Student: How does a binder grip a patch of helix and loop where acidic groups and threonine hydroxyls lie among greasy side chains? The target is UPF0223 protein EF_2462 from Enterococcus faecalis, and the binder is a nanobody, numbered sequentially along its chain.

Target: MKDYQYPLDLDWTTEEMVIVTNMWTAVEQANETGLPVDKFLTTYQQFKTVVKSIGEEKRLGREFENASGYSLYRTLQQAKKQGSGKLKLGDD

Starting binder: QLQLVESGGGLVQAGGSMRLSCAASRNDPDLPYGWHRQAPGKQRELVAKIFKGITVYADSVKGRFTISRDNTKNTVYLQMNSLKVEDTAVYYCAARYLGSSEEYWGQGTQVTVSS

The two are predicted to dock like this:
């Protein structure tokens, strides 16, 4: 059961909030049930339209990881390495 | 023409709780809502937002305030716990359709927290 809040900026528009929420949801899916790599990467492209700076991306990713245990960075690197198919971390 | 009506404000002692309600004249599940407040002599500030169950809060109210929505009653709530004197303000419910520049506002409801 999830009992943490997504890192979201109050200054974002509702449209921006939804875009960023989709990124956090995709990171969760990749670390729990899995999702298509193409969907994850498309979600990431949209996320970068809101979170443009690498510094801010790292800060938000750290905040999300501190709360959830899931790393945006590591999930993204796996998606890029894999290139296609189902993205699911922790599937050893 | 969307109409928003706030209720539930009043006088409460510090440390107390209060729930504000925002009744909407239309049932639109895709409509994002926000609660704002304006203290005497201060600019109006966004307190919380909700859209399809996704919520975000101002740092000053995190852990104390909860925004929620009951689609069956077409009502948005702000549950305020552990109230402080600095929470004293007129609280406004607001909404804006995605992609629109037009905002809809309620009349406001006064919340006064006494020590």
């Amino acid at each position: 059961m999830k009992d943490y809040q997504y890192p979201l900026d109050l200054d974002w528009t509702t449209e921006e909030m939804v875009i960023v929420t989709n990124m956090w949801t995709a990171v969760e899916q990749a670390n729990e049930t899995g999702l298509p790599v193409d969907k994850f990467l498309t979600t990431y492209q949209q996320f970068k339209t809101v979170v443009k700076s690498i510094g801010e991306e790292k800060r938000l990713g750290r905040e999300f990881e501190n709360a959830s245990g899931y790393s945006l960075y590591r999930t993204l690197q796996q998606a890029k390495k894999q290139g296609s198919g189902k993205l699911k971390l922790g599937d050893d | 023409q969307l109409q928003l009506v706030e209720s539930g404000g009043g006088l409460v002692q510090a440390g107390g709780s209060m729930r504000l309600s925002c009744a909407a004249s239309r049932n639109d599940p895709d409509l994002p809502y926000g609660w704002h407040r304006q203290a005497p002599g201060k600019q109006r500030e966004l307190v919380a937002k909700i859209f399809k169950g996704i919520t975000v809060y101002a740092d000053s109210v995190k852990g104390r305030f909860t925004i929620s929505r009951d689609n069956t009653k077409n009502t948005v709530y702000l549950q305020m716990n552990s109230l402080k004197v600095e929470d004293t303000a007129v609280y406004y419910c607001a909404a804006r359709y995605l992609g629109s520049s037009e905002e809809y506002w309620g009349q406001g409801t006064q919340v006064t927290v006494s020590s």

Tutor: It must cover the greasy groups without stranding the polar ones. Every structure and binding outcome here is computed, not measured.

Student: What do V to A at position 56, in CDR2, and L to F at 98, in CDR3, do to the binder's affinity?

Tutor: Predicted affinity decreases, so the starting design remains the parent. Neither design has a reliable placement on the target, so contacts cannot say why.

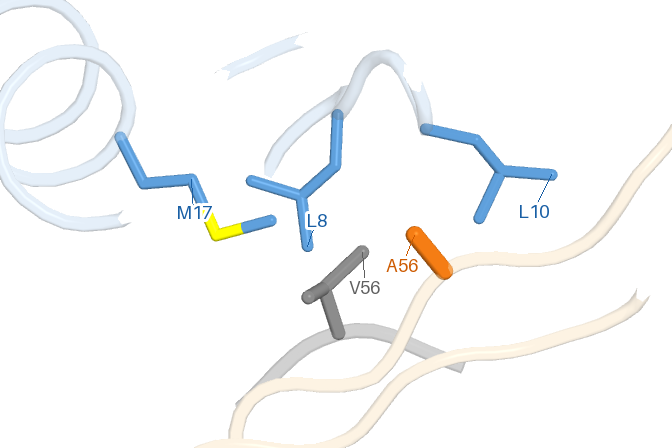
V to A at 56 near target L8, L10 and M17, with the old side chain gray, the new orange and the target blue. Here and below, any dashes link polar atoms that lie close in one sampled model; the text follows the consensus of the predictions, so the two can differ.

Student: Is L to Y at 98 an upgrade or a downgrade?

Tutor: A predicted downgrade. Tyrosine brings a ring and a hydroxyl, but the binding geometry remains too uncertain to interpret.

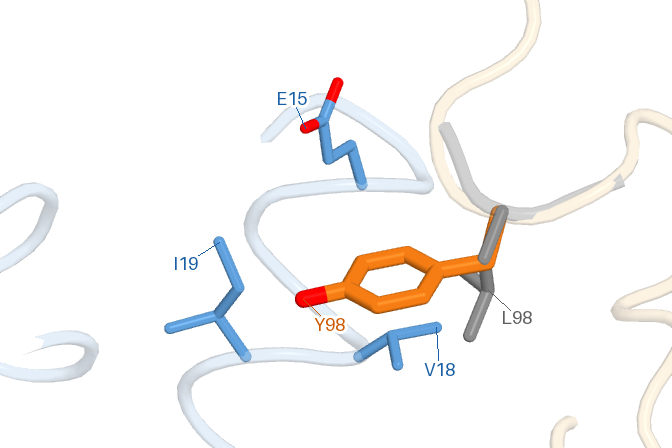
L to Y at 98 near target E15, V18 and I19, with the old binder overlaid on the new pose.

Student: Is L to F at 98 alone likely to strengthen binding?

Tutor: No, it is expected to weaken it, again with no trustworthy pose to explain why.

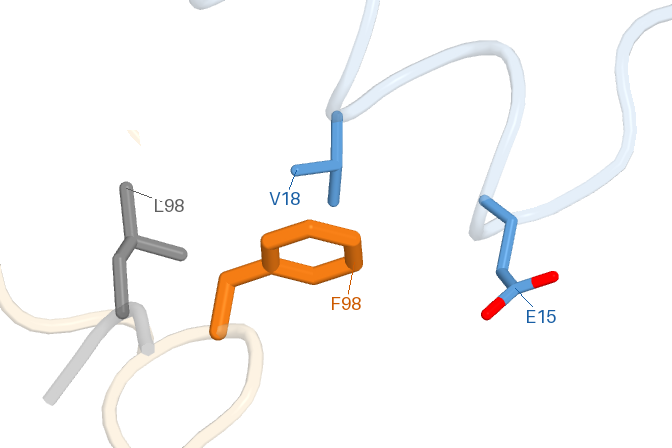
L to F at 98, overlaid, near target E15 and V18.

Student: With P to A at 32, in CDR1, is binding tighter or looser?

Tutor: Tighter, by prediction, and this candidate becomes the parent. A credible pose emerges, with A32 against target T14. Removing proline's ring may free the backbone to fit the helix.

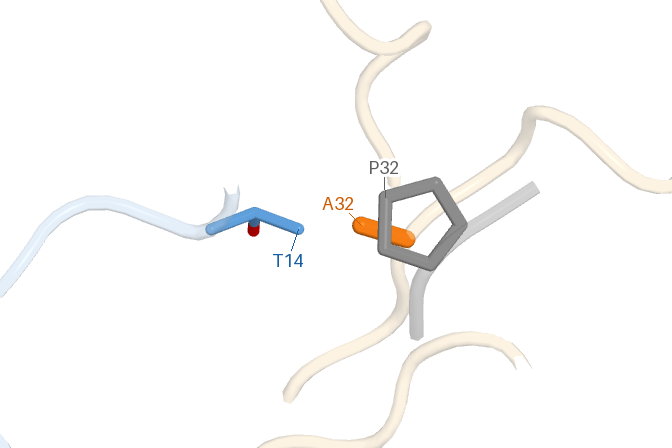
P to A at 32 beside target T14.

Student: Do F to Y at 51, in CDR2, and L to F at 98 make it stickier?

Tutor: Yes, stickier in the model, and both carry forward. As before, residue 51 touches target T14 and V18, and residue 98 touches T14 and E15. Binder K49 gains contact with target L10. Aromatic faces plausibly suit these threonine and valine methyl groups, but neither mutation earns separate credit: F98 alone hurts the starting design and is not isolated on this parent.

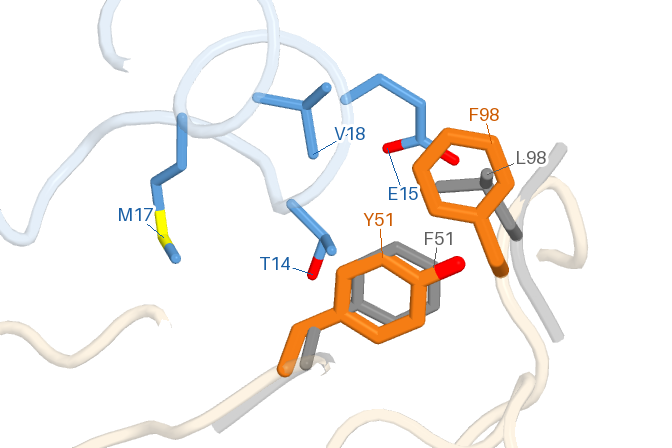
F to Y at 51 and L to F at 98, with target T14, E15, M17 and V18.

Student: So if I introduce V to A at 56 and S to D at 101, does binding go down?

Tutor: No, predicted binding holds steady, and the parent stays. Valine touches target L8, D9, L10 and M17, while alanine keeps only L10 and M17. Position 101, in CDR3, makes no lasting contact either way.

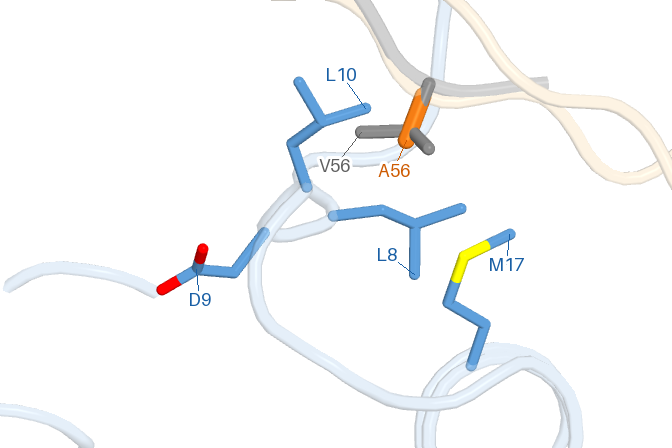
V to A at 56 with target L8, D9, L10 and M17.

Student: How do I to W at 54, in CDR2, and F to R at 98 affect affinity?

Tutor: Computed affinity falls sharply. In the parent, I54 rests on target M17, V18 and T21, and F98 on T14 and E15; the candidate has no dependable pose. Tryptophan may crowd the helix, or arginine may replace the ring's packing poorly.

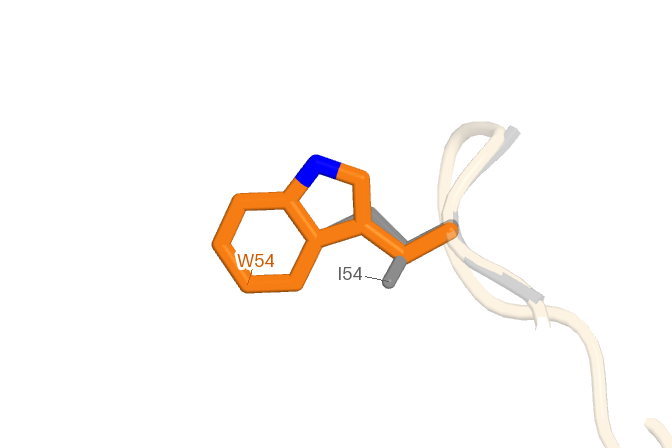
I to W at 54, overlaid, with no target residue close enough to draw.

Student: Upgrade or downgrade: A to Q at 32 with V to F at 56?

Tutor: A large predicted downgrade, leaving the placement uncertain. Both side chains grow, so crowding is plausible, either at target T14 or where V56 meets the target's loop and M17.

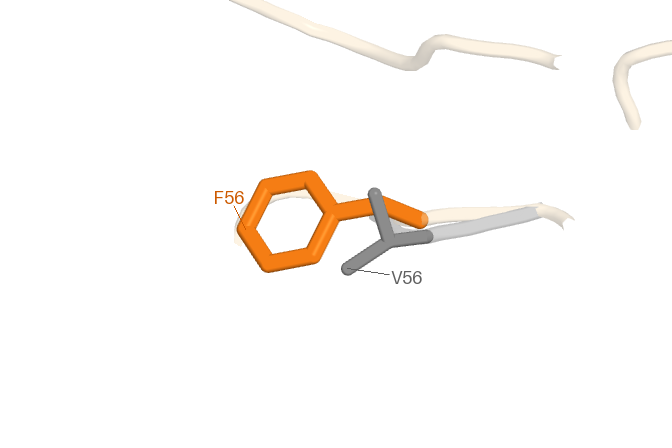
V to F at 56, overlaid, with no target residue close enough to draw.

Student: Is V to L at 56 likely to strengthen binding?

Tutor: No, modelled binding is far weaker, and valine's contacts give way to an unreliable pose. Leucine is also greasy, so its extra length or different branching is the likely problem.

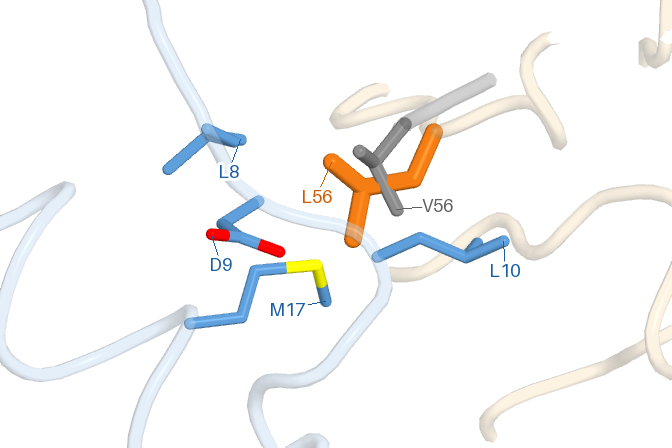
V to L at 56 with target L8, D9, L10 and M17.

Student: With R to V at 96 and G to R at 99, both in CDR3, is binding tighter or looser?

Tutor: Neither; it is predicted to bind about as well, and the parent stays. The parent holds target E15 through an R96 salt bridge and a G99 backbone hydrogen bond. Now V96 makes no steady contact and R99 supplies the bridge, perhaps compensating. Elsewhere, binder K49 loses its hydrogen bond to target L10, and binder V56 its contacts with D9 and M17.

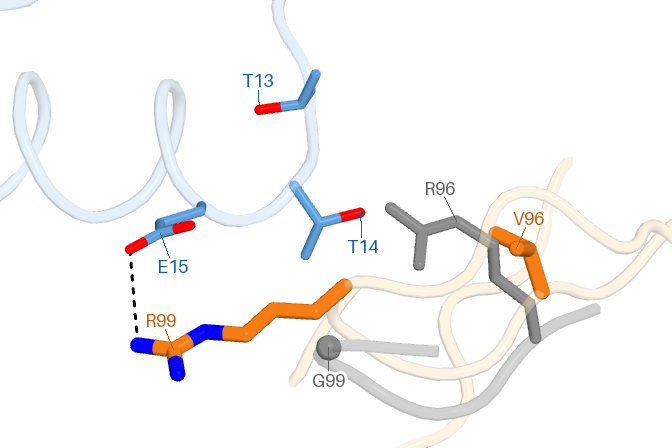
R to V at 96 and G to R at 99, with target T13, T14 and E15.

Student: Do K to W at 49, in CDR2, and G to Y at 99 make it stickier?

Tutor: No, far less sticky by prediction, with no convincing pose. The parent's K49 hydrogen-bonds to the backbone of target L10 and W12 while lying against L10 and M17. Tryptophan probably cannot reproduce that, though tyrosine might also disturb the bond from G99 to target E15.

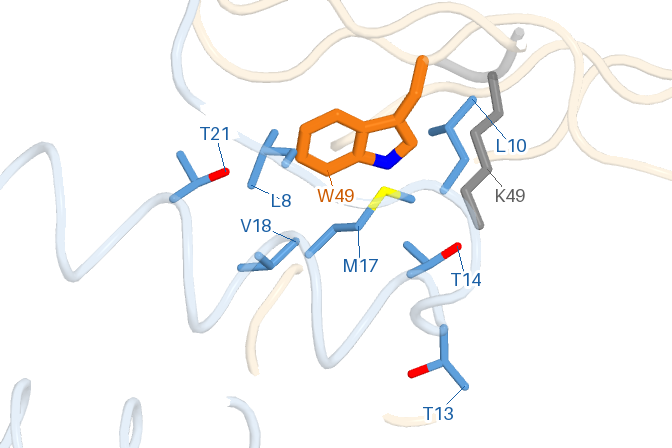
K to W at 49 with target L8, L10, T13, T14, M17, V18 and T21.

Student: If I introduce A to T at 32 and K to V at 49, does binding go down?

Tutor: Yes, predicted binding drops steeply, and the pose becomes uncertain. Valine's side chain cannot make lysine's hydrogen bonds, and branched threonine may fit against target T14 less well than alanine. Either could be responsible.

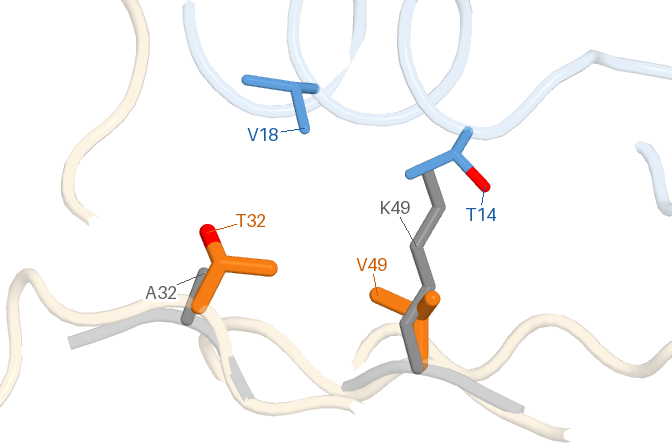
A to T at 32 and K to V at 49, overlaid, with target T14 and V18.

Student: What is the effect of A to N at 32 with T to V at 55, in CDR2?

Tutor: Expected affinity decreases. N32 keeps the contact with target T14 and adds a hydrogen bond, but binder I54 loses target M17. Residue 55 only grazes target L8 either way. Perhaps the new bond does not repay the lost packing.

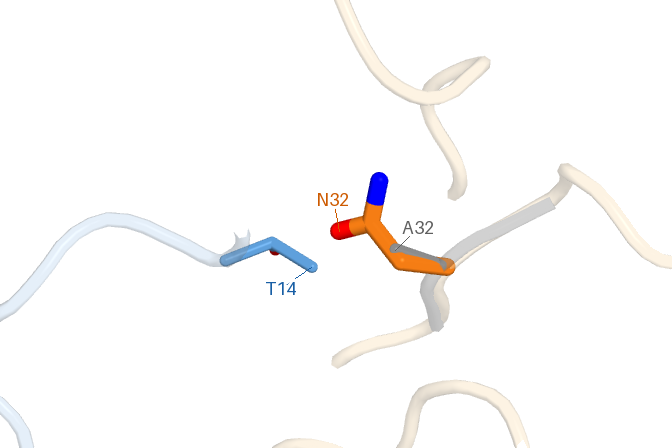
A to N at 32 beside target T14.

Student: Is V to A at 56 alone an upgrade or a downgrade?

Tutor: A sideways move in the predictions, so the parent stays. Of valine's target partners, alanine keeps only L10, and binder A32 loses target T14. The contacts do not explain why this costs so little.

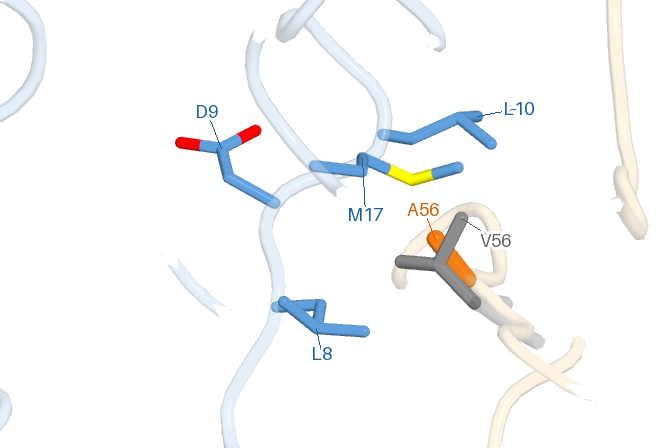
V to A at 56 with target L8, D9, L10 and M17.

Student: Is T to Y at 55 likely to strengthen binding?

Tutor: Yes, that is the prediction, and the mutation is kept. Threonine only brushes target L8, whereas tyrosine lies against target Q5. The larger ring probably reaches loop surface that threonine cannot.

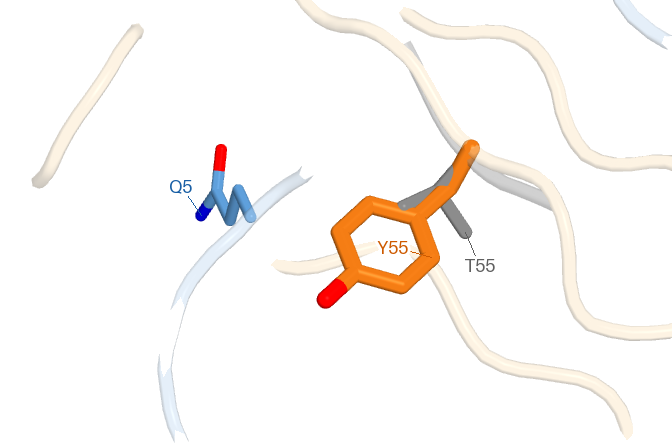
T to Y at 55 beside target Q5.

Student: Which candidate is best overall?

Tutor: That one, carrying A32, Y51, Y55 and F98. It is predicted to bind far better than the start, with moderate confidence in its interface.

Final binder: QLQLVESGGGLVQAGGSMRLSCAASRNDPDLAYGWHRQAPGKQRELVAKIYKGIYVYADSVKGRFTISRDNTKNTVYLQMNSLKVEDTAVYYCAARYFGSSEEYWGQGTQVTVSS

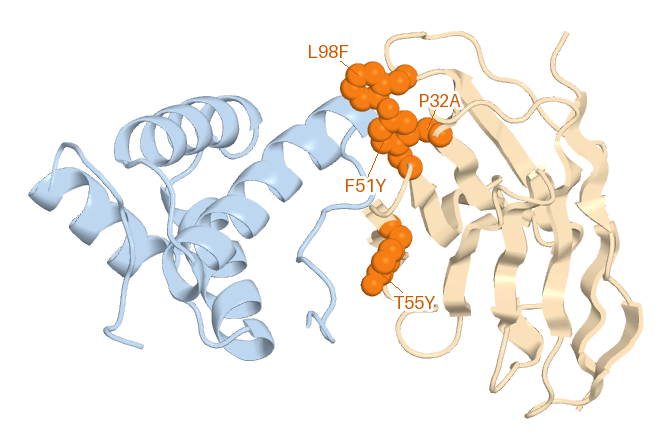
The final complex, with the target pale blue, the binder pale orange and side chains that differ from the start as orange spheres.

Student: So what does this target want from a binder?

Tutor: The predictions favor nonpolar packing anchored by hydrogen bonds, largely from CDR2. On the target's helix, they favor small A32 against T14, aromatic Y51 and F98 over T14 and V18, and aliphatic I54 across M17, V18 and T21. Target E15 takes a hydrogen bond from the binder's G99 backbone.

Along the target's loop, they favor K49 bonding to the backbone of L10 and W12, framework L46 against L10, a ring at 55 reaching Q5, and compact valine or alanine at 56.

They disfavor proline at 32 and leucine at 56. Enlarging A32, replacing K49, adding bulky rings at 54, 56 or 99, and putting arginine at 98 also look risky, though those warnings rest on paired mutations.